# Exploring a minibinder against a TNase-like protein

The target is a TNase-like domain-containing protein from Rhodobacterales.

Target sequence: MITAIASIILSVGIHVHDGDTIGRGPDRVRIWGIDAPELQEPGGKASRDHLRSLIVDQTLACTMIERDRYGRRVMRCTLPGGVDLACAMVAAGHAQDWPRYIGGAYSRC

Starting binder: RTRTVTLPWSRSMSDRETRERLLELVPGASPDVRRAALALLDEQREAARALLGPGEHAEIRFTYED

A model of the two together, with the target as the first chain:
Amino acid sequence: MITAIASIILSVGIHVHDGDTIGRGPDRVRIWGIDAPELQEPGGKASRDHLRSLIVDQTLACTMIERDRYGRRVMRCTLPGGVDLACAMVAAGHAQDWPRYIGGAYSRC
Amino acid sequence: RTRTVTLPWSRSMSDRETRERLLELVPGASPDVRRAALALLDEQREAARALLGPGEHAEIRFTYED
């Protein structure tokens, strides 16, 4: 029996759609375990800009976790130094742990 | 022992070439490891395609124990 993990290493400018979604077009990727305000909602643009600031000029390592109920890819991503991207967004107050009412992975960020 | 191999990848690579290059990186790996690596490659290639634009490149990194 083997244990294997595969990750995508990205060093180019990644398009940020909003505070929990990256990529372009209809095949955008959701960041696992958090919920951010939509762009048109209060705090939505600030959340997007914060995510963009975290990943600018950074190498991002992402691993596929699951697909959501709409078929979108949901990935967990880390910044250099092992910093969990989603946790950084929650700690900054720009995203919420999901699901927040039953204790998600980021309740202590 | 834990081994890590890195496959340079771009949207222009065919599925066949991508699989062949991965197998060249794990020449002594067991059939089970090769099968797992190819399955992970297919999954990660689809995710990379969603994140990259035309002409952009990524690396797909595989870590496994043998």
């Amino acid at each position: 029996m083997i244990t294997a993990i595969a990750s995508i290493i990205l060093s180019v400018g990644i398009h940020v759609h909003d505070g929990d979604t990256i990529g372009r077009g209809p095949d955008r990727v959701r960041i696992w375990g958090i919920d951010a305000p939509e762009l048109q909602e209060p705090g939505g643009k600030a959340s997007r800009d914060h995510l963009r600031s975290l990943i600018v000029d950074q190498t991002l390592a992402c691993t596929m976790i699951e697909r959501d109920r709409y078929g979108r890819r949901v990935m967990r991503c880390t910044l250099p130094g092992g910093v969990d991207l989603a946790c950084a967004m929650v700690a900054a107050g720009h995203a919420q742990d999901w699901p927040r009412y039953i204790g998600g992975a980021y309740s202590r960020c | 022992r834990t081994r890590t191999v890195t496959l340079p990848w771009s949207r222009s690579m065919s599925d066949r070439e991508t699989r062949e290059r991965l197998l060249e990186l794990v020449p002594g790996a067991s059939p089970d490891v090769r099968r797992a690596a190819l399955a992970l490659l297919d999954e990660q290639r689809e995710a990379a395609r969603a994140l990259l634009g035309p002409g952009e490149h990524a690396e797909i990194r595989f870590t496994y124990e043998d």

All structures and outcomes here are computed predictions, judged at the binding interface rather than measured.

## 1. Ala47 to Val and Glu65 to Thr

Ala47, in the binder's second helix, rests on the target's Met75, while Glu65, in its second strand, pairs backbones with target Thr3. Do valine at 47 and threonine at 65 favour or disfavour complex formation?

Neither: predicted binding is about the same, so the starting design remains the running best. Val47 adds contacts with target Ile8 and Arg73, and Thr65 adds a hydrogen bond to Thr3. Losses elsewhere, including binder Glu46's salt bridge to target Arg67, may offset these gains.

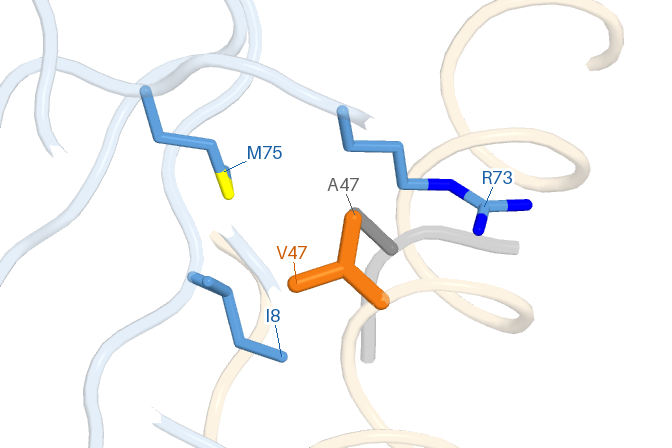
Ala47 to Val, with the old side chain gray, the new one orange, and target Ile8, Arg73 and Met75 blue. The close-ups each come from a single predicted structure, whose polar contacts are dashed; the text counts only contacts that most of the models share.

## 2. Ala47 to Gly and Leu52 to Val

Binder Ala47 touches target Met75, and Leu52, in the following loop, touches target Leu10. Is a variant with glycine and valine, respectively, predicted to be the better binder?

Yes, far better, and it becomes the running best. Both new residues only graze the target. Binder Gln44, however, moves its hydrogen bond from the backbone of target Ala6 to that of Met64 and settles against Thr63 and Met64, while binder Ala50 leaves target Asp27. Less bulk may let the helix seat more snugly.

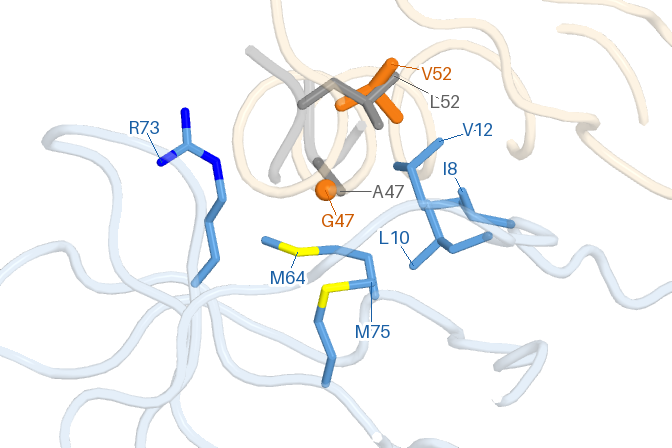
Ala47 to Gly and Leu52 to Val, with target Ile8, Leu10, Val12, Met64, Arg73 and Met75.

## 3. Ala37 to Leu

Ala37, in the binder's second helix, has no lasting contact with the target. Does leucine here make binding tighter or looser?

Tighter, by prediction, so Leu37 joins Gly47 and Val52 in the running best. It makes no lasting contact either, leaving the gain unexplained by the interface.

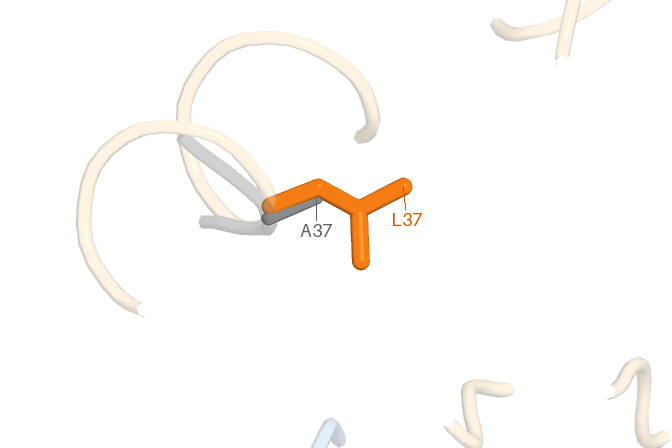
Ala37 to Leu, with no target residue near enough to draw.

## 4. Ala48 to Ile

Ala48, on the same helix, lies against the target's Ile8. Is complex formation favoured or disfavoured by isoleucine here?

Strongly disfavoured in the model, so alanine stays. Ile48 still meets Ile8, but binder Ala50 loses its backbone hydrogen bond to target Arg24 and returns to Asp27, and binder Leu51 loses target Ile14. The branched side chain probably nudges the helix's end out of place.

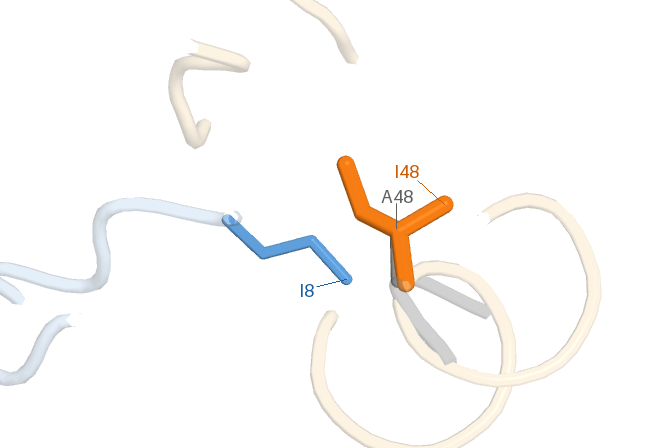
Ala48 to Ile beside target Ile8.

## 5. Glu65 to Pro

Near the end of the binder's strand, Glu65 shares a backbone hydrogen bond with target Thr3. Is the proline variant predicted to be the better binder?

No, it is predicted comparable, and the running best stands. Proline, which has no backbone NH, loses that bond and leans on target Ile2 instead; binder Glu46 also loses touch with target Met64. The new nonpolar contact may compensate, or pairing this near the terminus may matter little.

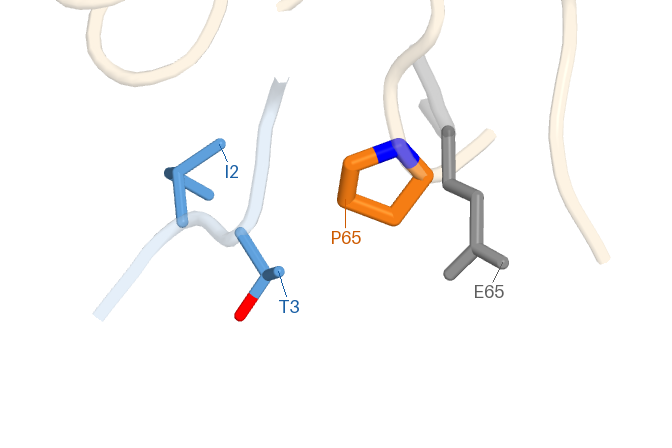
Glu65 to Pro, with target Ile2 and Thr3.

## 6. Arg61 to Tyr

Arg61, midway along the binder's strand, pairs backbones with target Ser7 and lies across Ile9. Would tyrosine give tighter or looser binding?

Much looser, the prediction says, and arginine is kept. The backbone bond survives, but the Ile9 contact disappears. Arginine's flexible carbon chain may cover isoleucine in a way a rigid ring cannot.

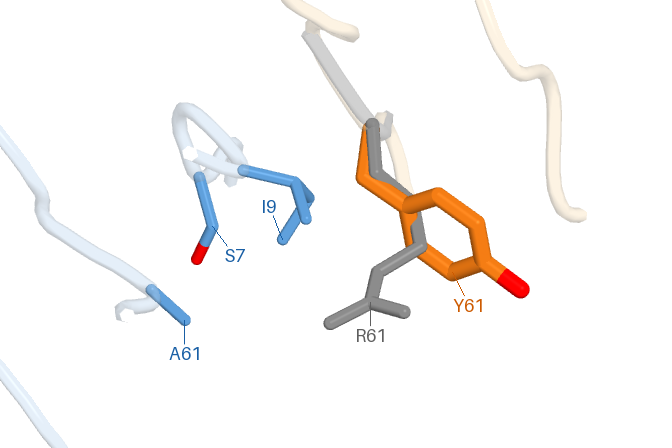
Arg61 to Tyr, with target Ser7, Ile9 and Ala61.

## 7. Gly47 to Val

Gly47 in the binder's helix only brushes target Ile8, Met64, Arg73 and Met75. Does valine here favour or disfavour the complex?

It is predicted to disfavour it heavily, so glycine remains. Val47 presses against Ile8, Arg73 and Met75, and binder Glu46 gains a salt bridge to Arg73. Yet binder Gln44 loses its hold on target Thr63 and Met64, suggesting that valine props the helix away from its preferred seat.

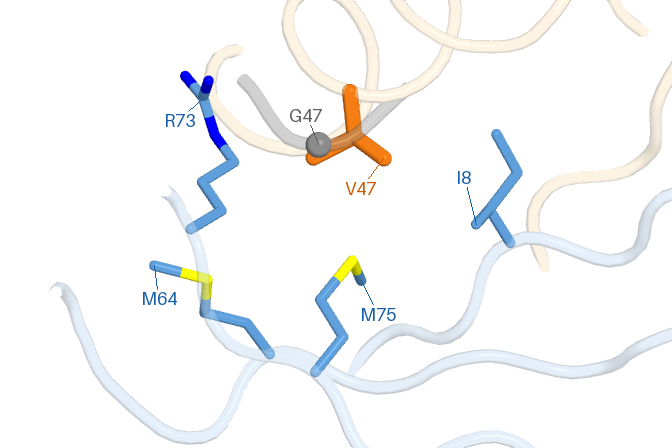
Gly47 to Val, with target Ile8, Met64, Arg73 and Met75.

## 8. Gly47 to Ala and Arg61 to Gln

Binder Gly47 skims the target around Met75, while Arg61 engages target Ser7 and Ile9. Is a variant with alanine at 47 and glutamine at 61 predicted to bind better?

No, worse, and neither substitution is kept. Gln61 preserves arginine's contacts. Ala47 sits on Met75, and binder Gln44 again lets go of target Thr63 and Met64. That points toward position 47, though this pair cannot separate the effects.

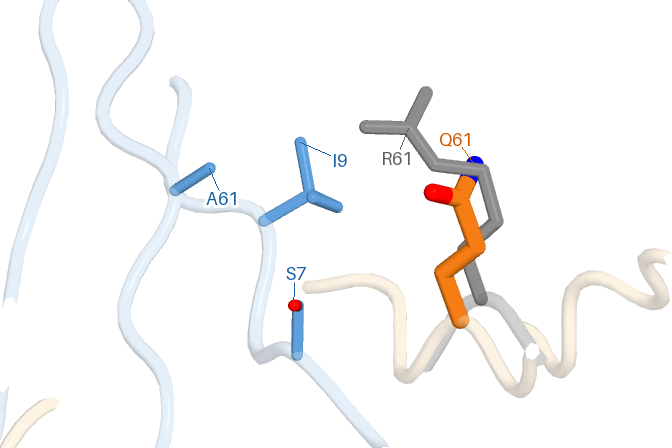
Arg61 to Gln, with target Ser7, Ile9 and Ala61.

## 9. Glu56 to Arg

In the binder's loop, Glu56 touches target Val12 and forms a salt bridge with Arg24. Does the arginine variant bind more tightly or more loosely than the running best?

More loosely in the model, so it is dropped. Arg56 makes only glancing contact with target Val12 and Gly13, and the salt bridge is gone. Binder Ala50 and Leu51 also lose target Arg24 and Ile14, respectively. Placing a positive charge near Arg24 plausibly unsettles this whole corner.

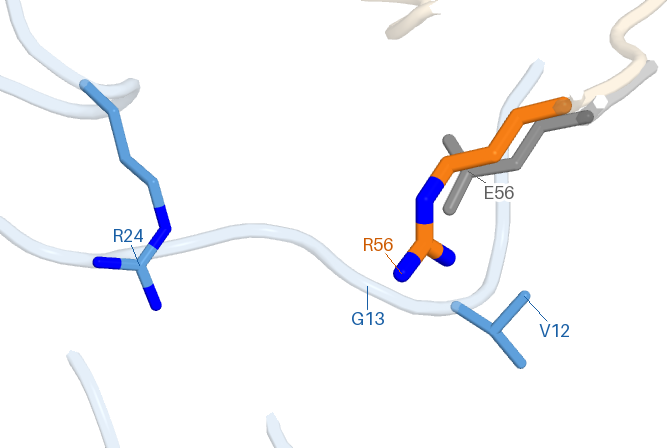
Glu56 to Arg, with target Val12, Gly13 and Arg24.

## 10. Glu46 to Thr and Leu51 to Val

On the binder's helix, Glu46 touches target Met64, forms a salt bridge with Arg67 and hydrogen-bonds through its backbone to Arg73. Binder Leu51 nestles among target Leu10, Ile14, Ile22, Gly23, Val29, Cys62 and Met75. Is complex formation favoured by threonine at 46 and valine at 51?

No, it is strongly disfavoured by prediction, and both are discarded. The variant cannot be placed reliably on the target, so its contacts are unknown. Threonine lacks the charge for a salt bridge, and valine probably underfills the hydrophobic pocket; either or both could be responsible.

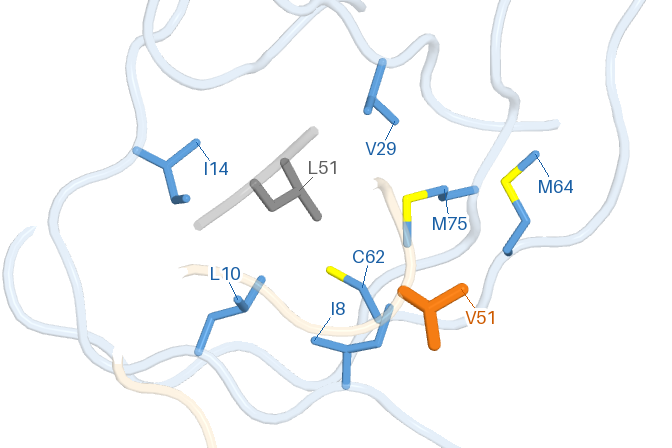
Leu51 to Val, laid onto the earlier design's pose, with target Leu10, Ile14, Val29, Cys62 and Met75 among the residues drawn.

## 11. Asp32 to Gln

Asp32, early in the binder's second helix, touches target Ile2. Is the glutamine variant predicted to be the better binder?

No, about equal, so aspartate stays. Gln32 keeps the Ile2 contact, which suggests that a negative charge is not essential here.

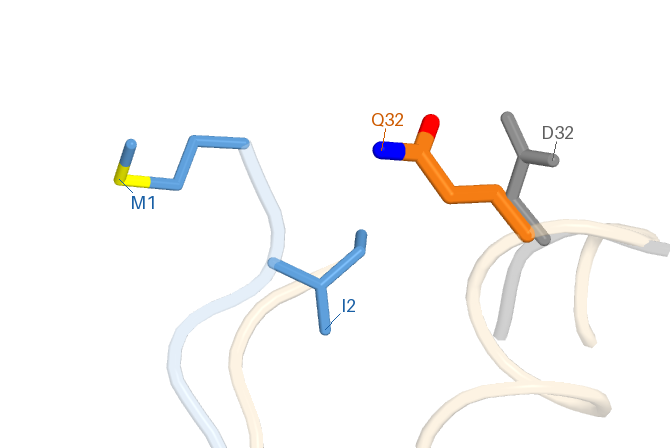
Asp32 to Gln, with target Met1 and Ile2.

## 12. Asp32 to Leu and Ile60 to Val

Binder Asp32 meets target Ile2, and Ile60, on the binder's strand, lightly brushes target Ala6, Ser7 and Ile8. Do leucine at 32 and valine at 60 tighten or loosen binding?

They are expected to loosen it, and the running best is unchanged. Leu32 still touches Ile2, while Val60 no longer reaches Ile8. The shorter side chain may leave a gap, but such a small contact change does not establish the cause.

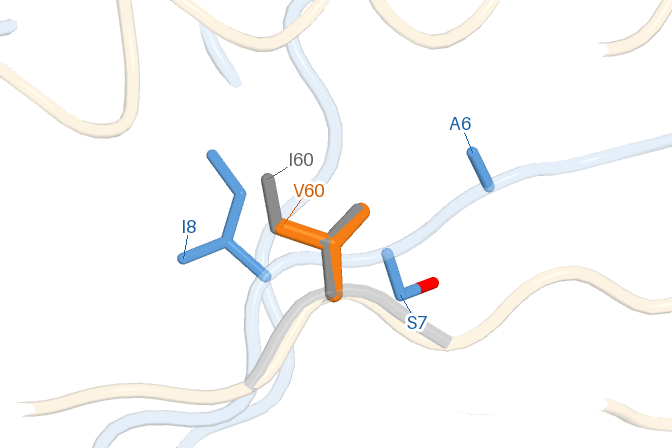
Ile60 to Val, with target Ala6, Ser7 and Ile8.

## 13. Gly47 to Ala

Binder Gly47 sits just within reach of target Ile8, Met64, Arg73 and Met75. Does alanine on its own favour or disfavour complex formation?

The model has it disfavoured, and glycine is retained. Ala47 contacts Met75 and binder Glu46 gains a salt bridge to Arg73, but binder Gln44 loses target Thr63 and Met64. Even a methyl group seems enough to shift the helix. This could account for variant 8, and supports a role for glycine in variant 2.

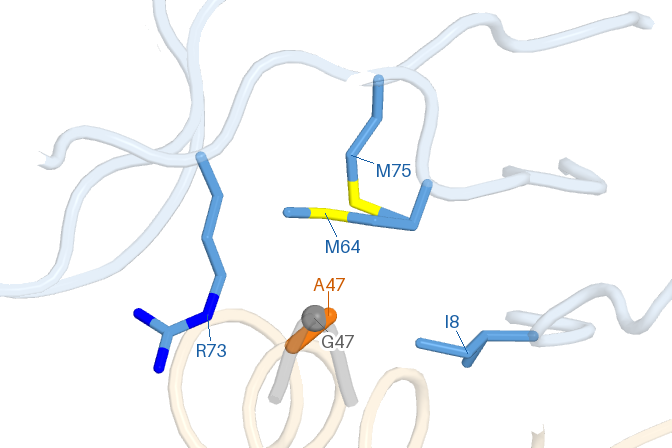
Gly47 to Ala, with target Ile8, Met64, Arg73 and Met75.

## 14. Gln44 to Phe

From the binder's helix, Gln44 contacts target Ile8, Thr63 and Met64 and hydrogen-bonds to the Met64 backbone. Would phenylalanine make a better binder?

No, it is predicted far worse and is set aside. No dependable bound arrangement emerges. The ring cannot replace the amide's hydrogen bond and is probably too bulky for this site.

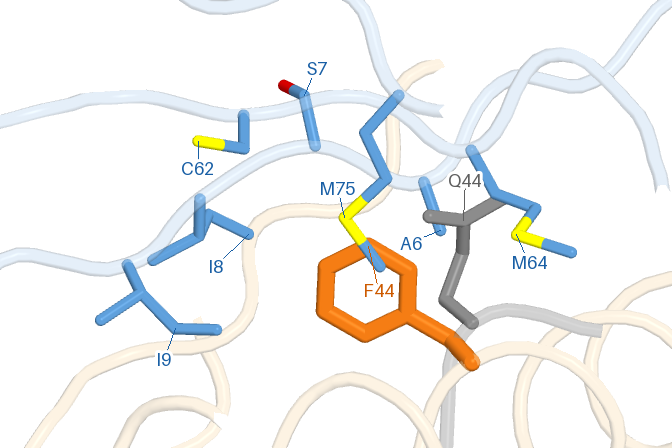
Gln44 to Phe, with target Ala6 through Ile9, Cys62, Met64 and Met75.

## 15. Asp32 to Ile and Gly53 to Asp

Binder Asp32 rests on target Ile2, and Gly53, in the binder's loop, scarcely reaches target Arg24. With isoleucine at 32 and aspartate at 53, is binding tighter or looser?

Looser, as computed, so neither is carried forward. Ile32 keeps the Ile2 contact, and Asp53 forms a salt bridge with Arg24. However, binder Glu56 and Ala50 lose their bonds to that arginine, and Leu51 loses target Ile14. The new bridge seems to displace a better arrangement, although Ile32 may share the cost.

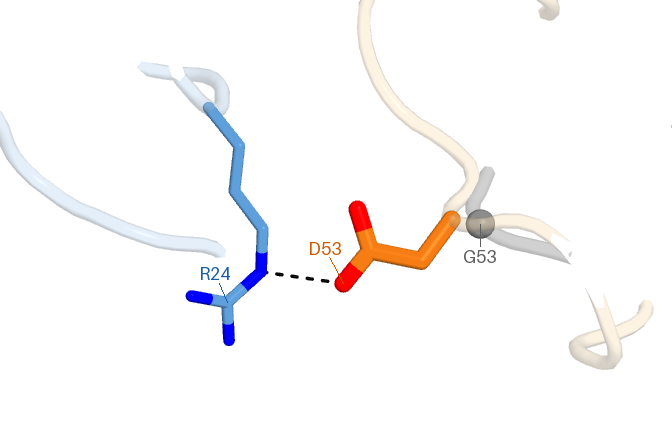
Gly53 to Asp beside target Arg24.

## 16. Leu40 to His and Gln44 to Phe

On the binder's helix, Leu40 covers target Ala4, Ile5 and Ala6, while Gln44 holds target Ile8, Thr63 and Met64. Is the complex favoured or disfavoured by histidine at 40 and phenylalanine at 44?

Greatly disfavoured in the prediction, leaving the running best in place. The binder's position is too uncertain to assign contacts. Polar histidine may suit the nonpolar patch poorly, but Phe44 alone already causes a large loss, so histidine's effect is unknown.

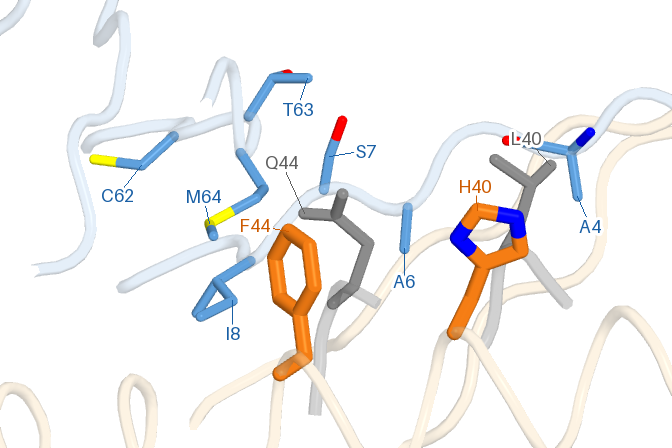
Leu40 to His and Gln44 to Phe, with target residues including Ala4, Ala6, Ile8, Thr63 and Met64.

## What this target wants from a binder

The best design overall is variant 3, carrying Ala37 to Leu, Ala47 to Gly and Leu52 to Val. It is predicted to bind far better than the start, with a confidently modelled interface.

Final binder: RTRTVTLPWSRSMSDRETRERLLELVPGASPDVRRALLALLDEQREGARALVGPGEHAEIRFTYED

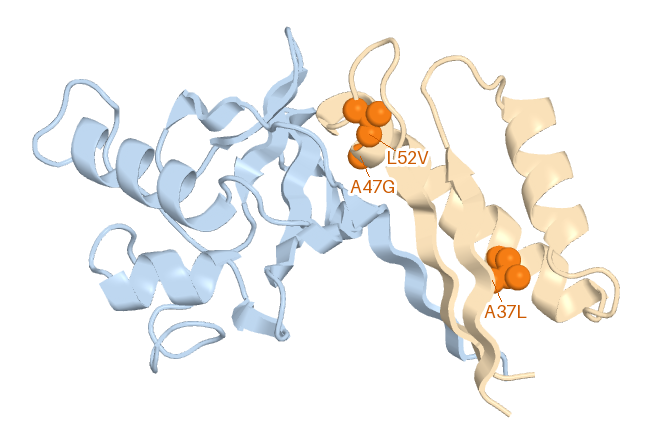
The final complex, with the target pale blue, the binder pale orange and side chains that differ from the start as orange spheres.

The predictions favour a binder strand that pairs with the target's backbone from Thr3 to Ile9, through binder positions 59, 61, 63 and 65. Position 61 seems to need a flexible side chain to cover target Ile9, and tyrosine does poorly there. Position 65 is more forgiving.

Along the binder's helix, they favour keeping Leu40 on the nonpolar stretch around target Ala4, the Gln44 amide at the target's Met64 backbone, acidic Glu46 beside target Arg67, and Leu51 in its hydrophobic pocket. Of these, only Gln44 is tested alone. Leu37 also helps, for reasons the contacts do not reveal, and position 32 accepts glutamine as readily as aspartate.

Where the helix passes target Ile8 and Met75, the predictions favour very small binder residues: glycine at 47 and alanine at 48. In the loop, they favour acidic Glu56 paired with target Arg24. They argue against added bulk at binder positions 44, 47 and 48, a positive charge at 56, and possibly a competing acid at 53. On this surface, a new contact appears to be worth little if it dislodges its neighbours.